A glutamate on a strand of the bacterial RNA-binding protein KhpA offered the starting antibody Fv both a charged side chain to pair with and a backbone to hydrogen-bond to.

Target sequence: MKEFLEYVARSLVDKPEAVHIDVEDDEGEVTLTLMVDEADMGRVIGRDGRIANAIRSLLRVMAARSGQHVELEIEPND

Starting design: VH: DVQLQESGPSLVKPSQTLSLTCSVTGDSIKNVIWSWIRKFPGNRLEYMGYVTSDGFTFYNPSLKSRISITRDTSKNQYYLDLNSVTTEDTATYYCANYSLTYWGQGTLVTVSA VL: DIVLTQSPATLSVTPGNSVSLSCRASQSVRRRFHWYQQKSHESPRLLIKYATKRMSGIPSRFSGSGSGTDFTLSINSVETEDFGMYFCQQYRNGLYTFGGGTKLEIK

Folding the sequences together gives this model.
């Protein structure tokens, strides 16, 4: 899940070197925090959140295959 | 320093569209995401949404059917349109940057027949 | 949706005394939990980010603590300039949510 998210995020942004992903796992409740440069927030969220929601859908399918639940948080760096 | 200034009508009739402008000056760091927030009578704050300089938007789901946030980057101006207003939309409206560290002074909009 | 509940709604204090303001979240809050001050006729001002980190220029008499669902803003030795509204705020997935506020007023 982390590697997939990193690959997709780096492909969408103007500053791929600023992409960072923190993982929290609380007994199968996984939270992925995607951090990008502020200028790239729109590129990962998309109009009306369409890109972020597509990514969430794919992550949920991946998590379900291993019996997990996933939440995606998207934040600017610092 | 970044300065933000809200402008627009102070009185809007029910069922009309509330339209406000945020003018930004002094932004040497080139902030790229601009937000609208409102404060109701009784001091409740509500985040309304944002627009990026590229035109991407996020809207609070509670407002999604009525809100539009747009921009004119050549004028460094950002616009709020709120459709079909009621008296419950009476509030002080603020524009701010994405991190909510720079705020305009706010403008009171009263919705009244 | 996360609901932030601030208490008390109003806090009356004599200058020089210390106070604590409470904010309780309906769910565990992620890293972006902040405190704002709004004085009369002013815009909101960020005081403390990430629950505990004072912004540059904020006096050391202000401090934040807490995690998860329970957060506290403490003001040691309140000064007359401190009276006004205080809001807690969290951020999740593009949406900022604010508490209902605590009014700090002179006793």
């Amino acid at each position: 899940m982390k590697e997939f998210l990193e690959y997709v995020a780096r492909s969408l942004v103007d500053k791929p070197e600023a992409v960072h992903i923190d993982v929290e796992d609380d007994e199968g409740e996984v939270t992925l925090t995607l951090m990008v440069d502020e200028a790239d927030m729109g590129r990962v969220i998309g109009r009306d959140g369409r890109i972020a929601n597509a990514i969430r859908s794919l992550l949920r399918v991946m998590a379900a295959r291993s019996g997990q639940h996933v939440e995606l948080e998207i934040e600017p760096n610092d | 320093d970044v300065q933000l200034q809200e402008s627009g009508p102070s009185l809007v009739k029910p069922s009309q569209t509330l339209s406000l402008t945020c003018s930004v000056t002094g932004d040497s760091i080139k902030n790229v995401i601009w937000s609208w927030i409102r404060k109701f009578p009784g001091n409740r704050l509500e985040y309304m949404g944002y627009v990026t300089s590229d035109g991407f938007t996020f809207y609070n789901p509670s407002l999604k059917s009525r809100i539009s946030i747009t921009r004119d980057t050549s004028k460094n101006q950002y616009y709020l349109d709120l459709n079909s207003v009621t008296t419950e939309d009476t509030a002080t409206y603020y524009c701010a940057n994405y991190s909510l560290t720079y705020w305009g002074q706010g403008t009171l909009v009263t919705v009244s027949a | 949706d996360i609901v932030l509940t601030q208490s008390p709604a109003t806090l009356s204090v004599t200058p020089g005394n210390s106070v604590s303001l409470s904010c309780r979240a309906s769910q565990s809050v992620r890293r972006r939990f902040h405190w704002y001050q709004q004085k009369s006729h002013e815009s909101p001002r960020l005081l403390i980010k990430y629950a505990t980190k004072r912004m540059s220029g904020i006096p050391s008499r202000f401090s934040g603590s807490g995690s998860g669902t329970d957060f506290t803003l403490s003001i040691n030795s309140v000064e007359t300039e401190d009276f006004g509204m205080y809001f807690c705020q969290q951020y999740r997935n593009g949406l900022y949510t604010f508490g209902g506020g605590t009014k700090l007023e002179i006793k």

That glutamate, target E73, and nearby E75 faced light-chain R30, R31 and R32, while the heavy chain covered target E38 to R47 and P76. Numbering is sequential along each chain. All structures and binding outcomes were computational estimates, and none was measured.

In round 1, light-chain N93Q, taken on its own, was predicted to be binding-neutral. Glutamine kept the backbone hydrogen bond to target E73 but packed against target R56 instead of E73. The starting sequence remained the working design.

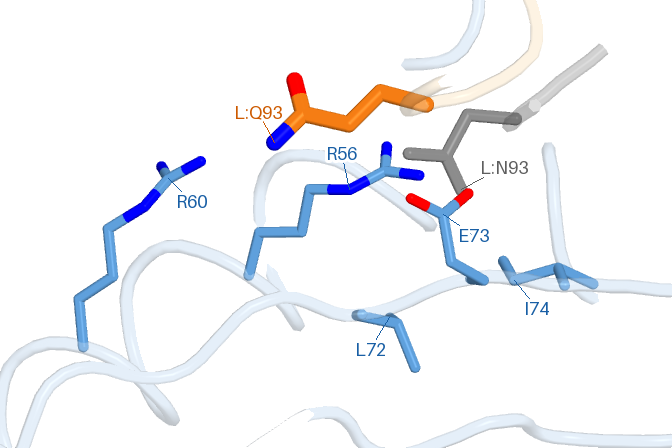
Light-chain N93Q near target R56 and E73, with the old side chain gray, the new one orange and the target blue. Here and below, any dashes link polar atoms that lie close in one sampled model; the discussion ignores those that don't recur across predictions.

The light-chain R92K and N93P variant of round 2 was predicted to bind far worse and could not be placed reliably. Proline lacks an amide hydrogen and restricts the backbone, so it may have broken the bond to target E73, although neither mutation was isolated.

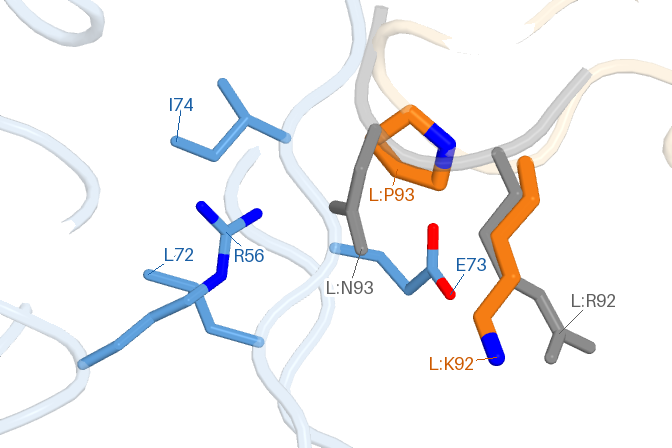
Light-chain R92K and N93P, overlaid on the earlier pose, near target R56 and E73.

When heavy-chain T57K and light-chain R30L were made in round 3, predicted binding weakened. The threonine had only grazed target D48, whereas the arginine had hydrogen-bonded to target T31 and formed a salt bridge with E73. Leucine can do neither, a plausible cause.

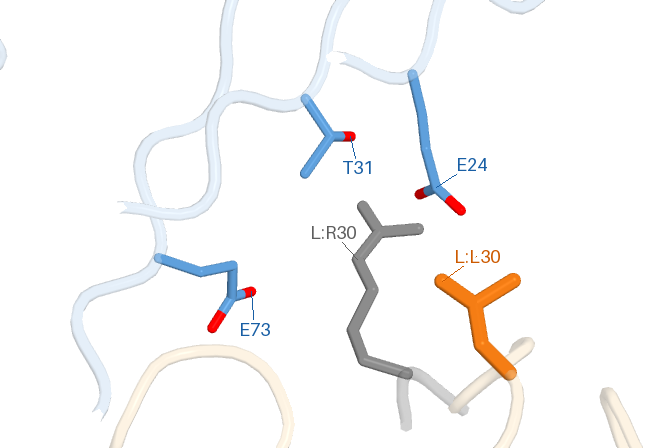
Light-chain R30L, overlaid on the earlier pose, near target T31 and E73.

In the presence of heavy-chain T52S and D54T, in round 4, modelled binding appeared diminished. The original residues had only brushed target G42 and R43, respectively, so the contacts did not explain the loss.

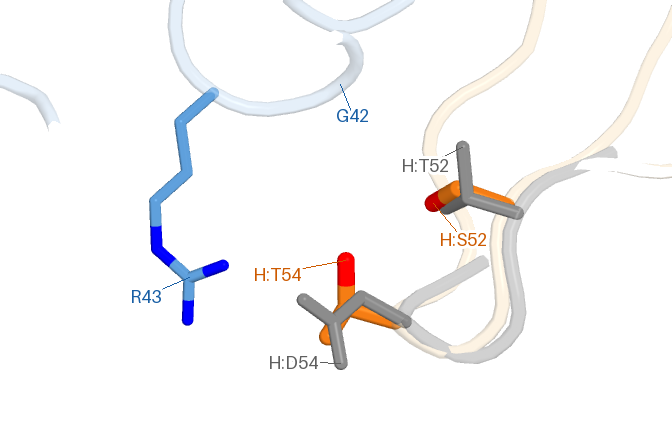
Heavy-chain T52S and D54T beside target G42 and R43.

Carrying heavy-chain Y50F and F56N, the round 5 binder was essentially unchanged in predicted binding. The new phenylalanine rested against target I45, which the tyrosine had hardly reached. The asparagine still covered target G42, G46 and R47 and added a hydrogen bond to the G42 backbone. These extra contacts brought no evident net benefit, and the pair was not kept.

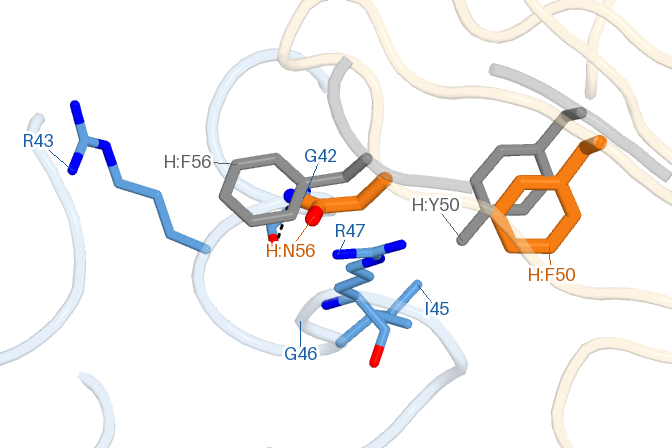
Heavy-chain Y50F and F56N near target G42, I45, G46 and R47.

In round 6, light-chain R92G alone was predicted to disfavor binding. The arginine had scarcely reached target E73, but glycine may have loosened the loop or removed useful charge near the acidic strand.

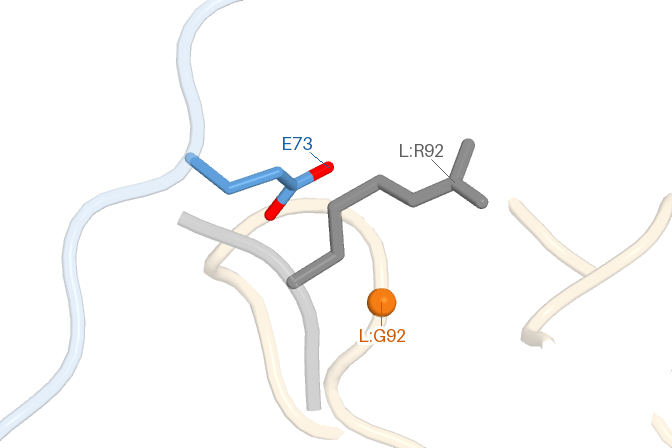
Light-chain R92G, overlaid on the earlier pose, near target E73.

The light-chain Y50E variant of round 7 was computed to bind worse. The tyrosine had made marginal contact with target D78, which a glutamate would probably repel.

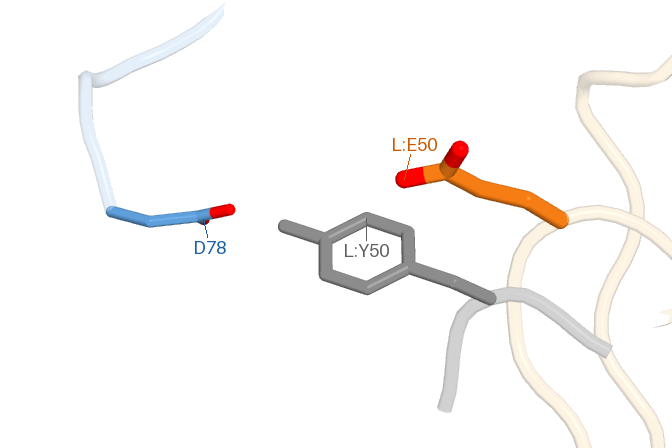
Light-chain Y50E beside target D78.

Once heavy-chain I33A and light-chain R30Q were made in round 8, the binder was expected to bind far worse. Alanine would reduce the isoleucine's packing against target E38 and M41, and glutamine could not replace the salt bridge to target E73. Either loss may have contributed.

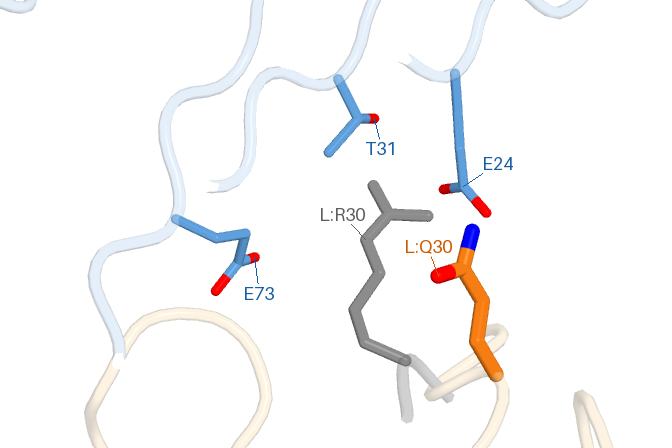
Light-chain R30Q, overlaid on the earlier pose, near target T31 and E73.

With light-chain R31N and R92W present in round 9, predicted binding was reduced. The first arginine had formed a salt bridge with target E75, and the second had lain at the edge of target E73. Removing two positive charges probably made the binder a poorer match for this strand.

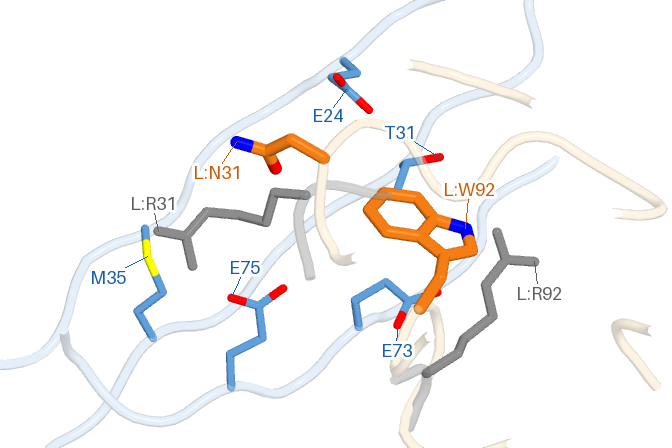
Light-chain R31N and R92W, overlaid on the earlier pose, near target E24, E73 and E75.

Bearing heavy-chain Y98R and light-chain N93S, the round 10 binder was severely impaired in modelled binding. The tyrosine had lain against target M41 and P76, a nonpolar patch likely to suit a charged side chain poorly. Serine could in principle retain the asparagine's backbone bond to target E73, but its effect was not tested separately.

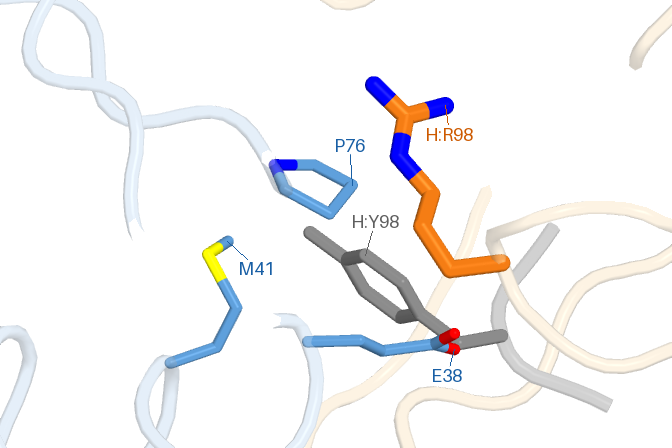
Heavy-chain Y98R near target E38, M41 and P76.

In round 11, heavy-chain F56V by itself was predicted to favor binding. The phenylalanine had covered target G42, G46 and R47, while valine kept both glycines and exchanged R47 for I45. Heavy-chain I33 also gained a backbone hydrogen bond to target E38. A compact nonpolar side chain may have fitted this helix end better than either the ring or the polar asparagine. This variant became the working design.

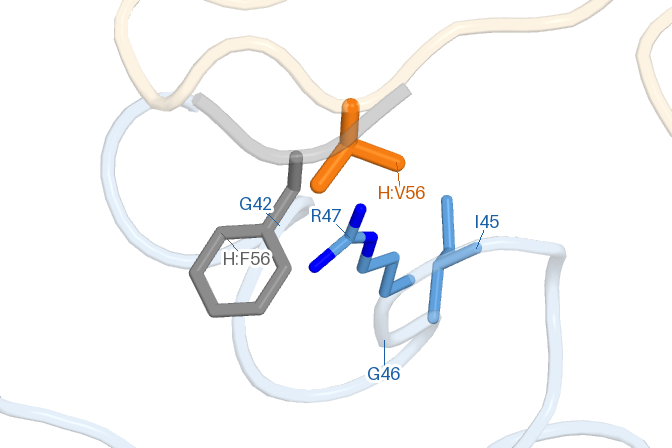
Heavy-chain F56V near target G42, I45, G46 and R47.

The heavy-chain V32Y and Y98E variant of round 12 was predicted to bind far worse than the working design. The valine had packed against target E38 and bonded to it through the backbone, an arrangement that a bulky ring might disturb. Glutamate at position 98 would give up the aromatic contact with target P76 and bring negative charge to an already acidic surface.

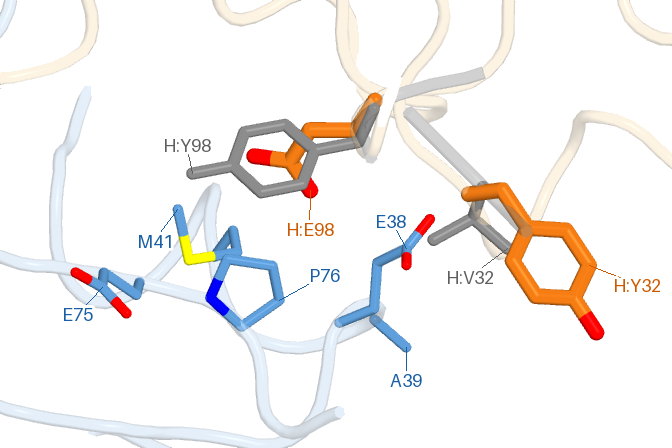
Heavy-chain V32Y and Y98E, overlaid on the earlier pose, near target E38, M41 and P76.

When heavy-chain I29N and S99R were made in round 13, predicted binding improved. Neither original residue had touched the target consistently, and the asparagine did not either. The arginine, however, packed against target P76, hydrogen-bonded to its backbone and formed a salt bridge with D78, which suggested a contribution, though it was not isolated. The pose also shifted, so that light-chain R32 reached target T33 and E73 while heavy-chain V56 left target I45. Both mutations were carried forward.

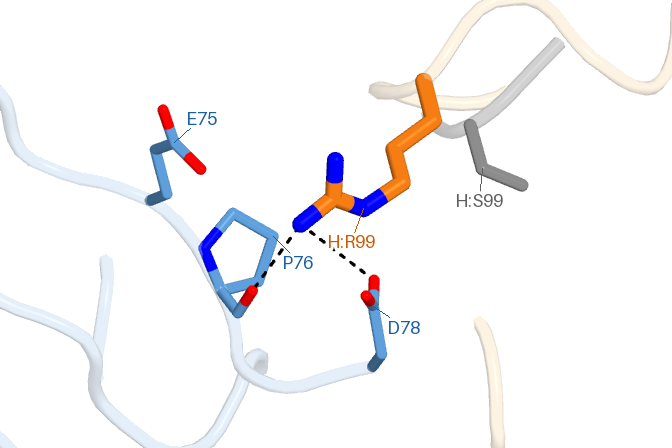
Heavy-chain S99R near target E75, P76 and D78.

In the presence of light-chain Y91S and N93Q, in round 14, computed binding appeared unaffected. The tyrosine by then only skimmed target E73 and E75, so serine had little to lose. Glutamine did not hold the backbone bond to target E73, but new salt bridges from light-chain R30 and R92 to that glutamate may have compensated. The working design stayed as it was.

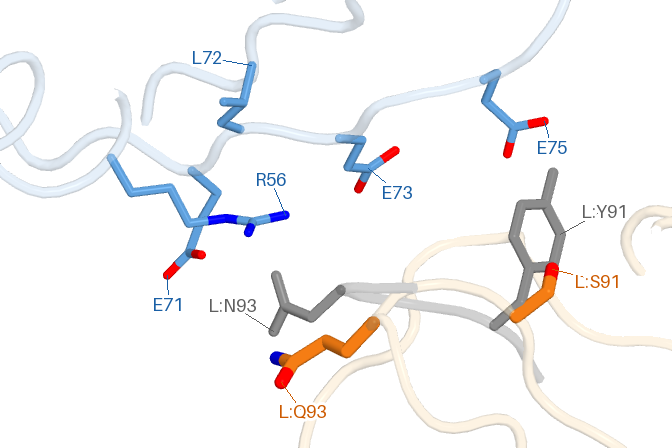
Light-chain Y91S and N93Q near target R56, E73 and E75.

Carrying heavy-chain D54N and light-chain R92K, the round 15 binder was improved in predicted binding. The asparagine settled against target G42, where the aspartate had made no lasting contact, and the lysine preserved a salt bridge that the arginine had formed with target E71. Elsewhere, heavy-chain V56 regained target I45, light-chain R31 paired with target D22, and light-chain Y91 bonded to the backbone of target I74. Shedding a negative charge may have helped, but the two effects were not separated. Both mutations joined the working design.

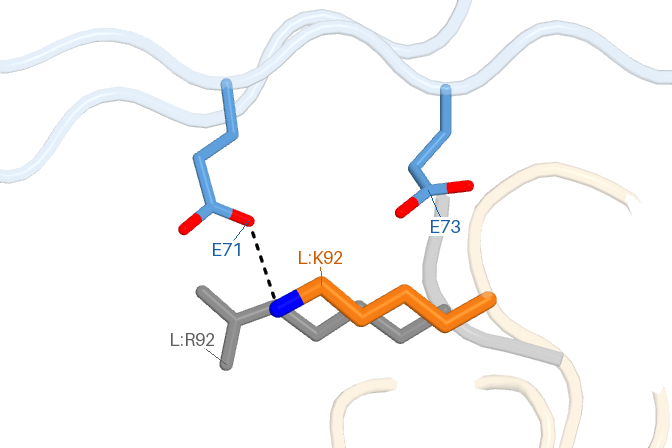
Light-chain R92K near target E71 and E73.

In round 16, heavy-chain T52E and light-chain R31T, taken together, were predicted to disfavor binding strongly. The original threonine had sat against target G42, where a longer, charged glutamate might not fit. Replacing the arginine would also remove its salt bridge to target D22.

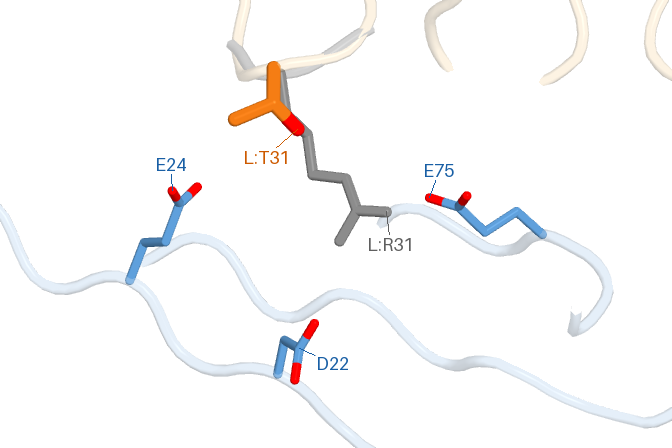
Light-chain R31T, overlaid on the earlier pose, near target D22, E24 and E75.

The heavy-chain N31K and light-chain N93Q variant of round 17 was predicted to bind better. Glutamine kept the backbone bond to target E73 and replaced a hydrogen bond to target R56 with packing. The lysine, like the asparagine before it, only grazed target E38. Because light-chain N93Q had been neutral in the starting design, longer-range attraction from the lysine was a possible cause, but the contacts did not settle the matter. Both mutations were kept.

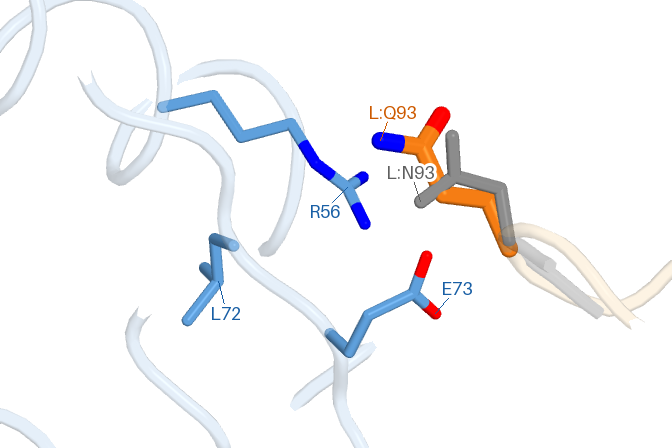
Light-chain N93Q near target R56, L72 and E73.

The round 17 design was the best overall and was predicted to bind far better than the start, through a confidently modelled interface. It carried heavy-chain I29N, N31K, D54N, F56V and S99R, together with light-chain R92K and N93Q.

Final design: VH: DVQLQESGPSLVKPSQTLSLTCSVTGDSNKKVIWSWIRKFPGNRLEYMGYVTSNGVTFYNPSLKSRISITRDTSKNQYYLDLNSVTTEDTATYYCANYRLTYWGQGTLVTVSA VL: DIVLTQSPATLSVTPGNSVSLSCRASQSVRRRFHWYQQKSHESPRLLIKYATKRMSGIPSRFSGSGSGTDFTLSINSVETEDFGMYFCQQYKQGLYTFGGGTKLEIK

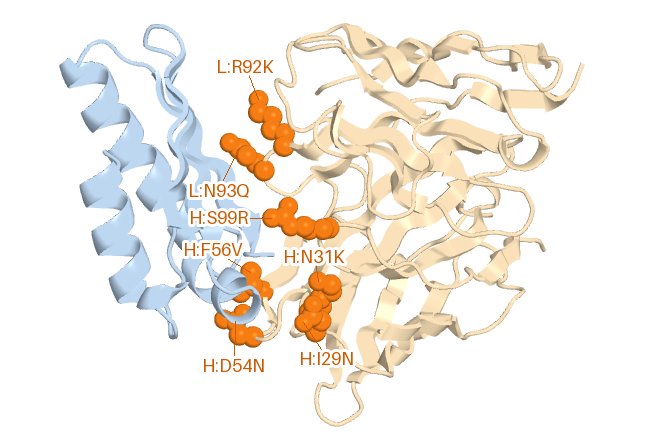
The whole final complex, with the target pale blue, the binder pale orange and the side chains that differ from the start as orange spheres.

Overall, the predictions favored positive charge opposite the acidic strands and tail of KhpA. In the final model, light-chain R30 hydrogen-bonded to target T31, light-chain R31 paired with target E24, and light-chain R32 engaged target T33, E73 and E75. Heavy-chain R99 bridged target E75 and D78 and bonded to the P76 backbone. Every working design also had arginine or lysine at light-chain 92, and asparagine or glutamine at light-chain 93 with its backbone bonded to target E73.

Along the target helix, the predictions favored close packing: aliphatic heavy-chain V32 and I33 against target E38, A39 and M41, and aromatic heavy-chain Y98 against target M41 and P76. Small side chains suited the surface around target G42, polar at heavy-chain 52 and 54 and nonpolar at heavy-chain 56, where valine gave the only gain traced to a single mutation.

The predictions disfavored variants with neutral replacements for the arginines at light-chain 30, 31 or 92, or with glutamate at light-chain 50, heavy-chain 52 or heavy-chain 98. They also disfavored those that trimmed heavy-chain I33, removed the ring of heavy-chain Y98 or put proline at light-chain 93. Most of these mutations were made in pairs, so their individual costs remained uncertain.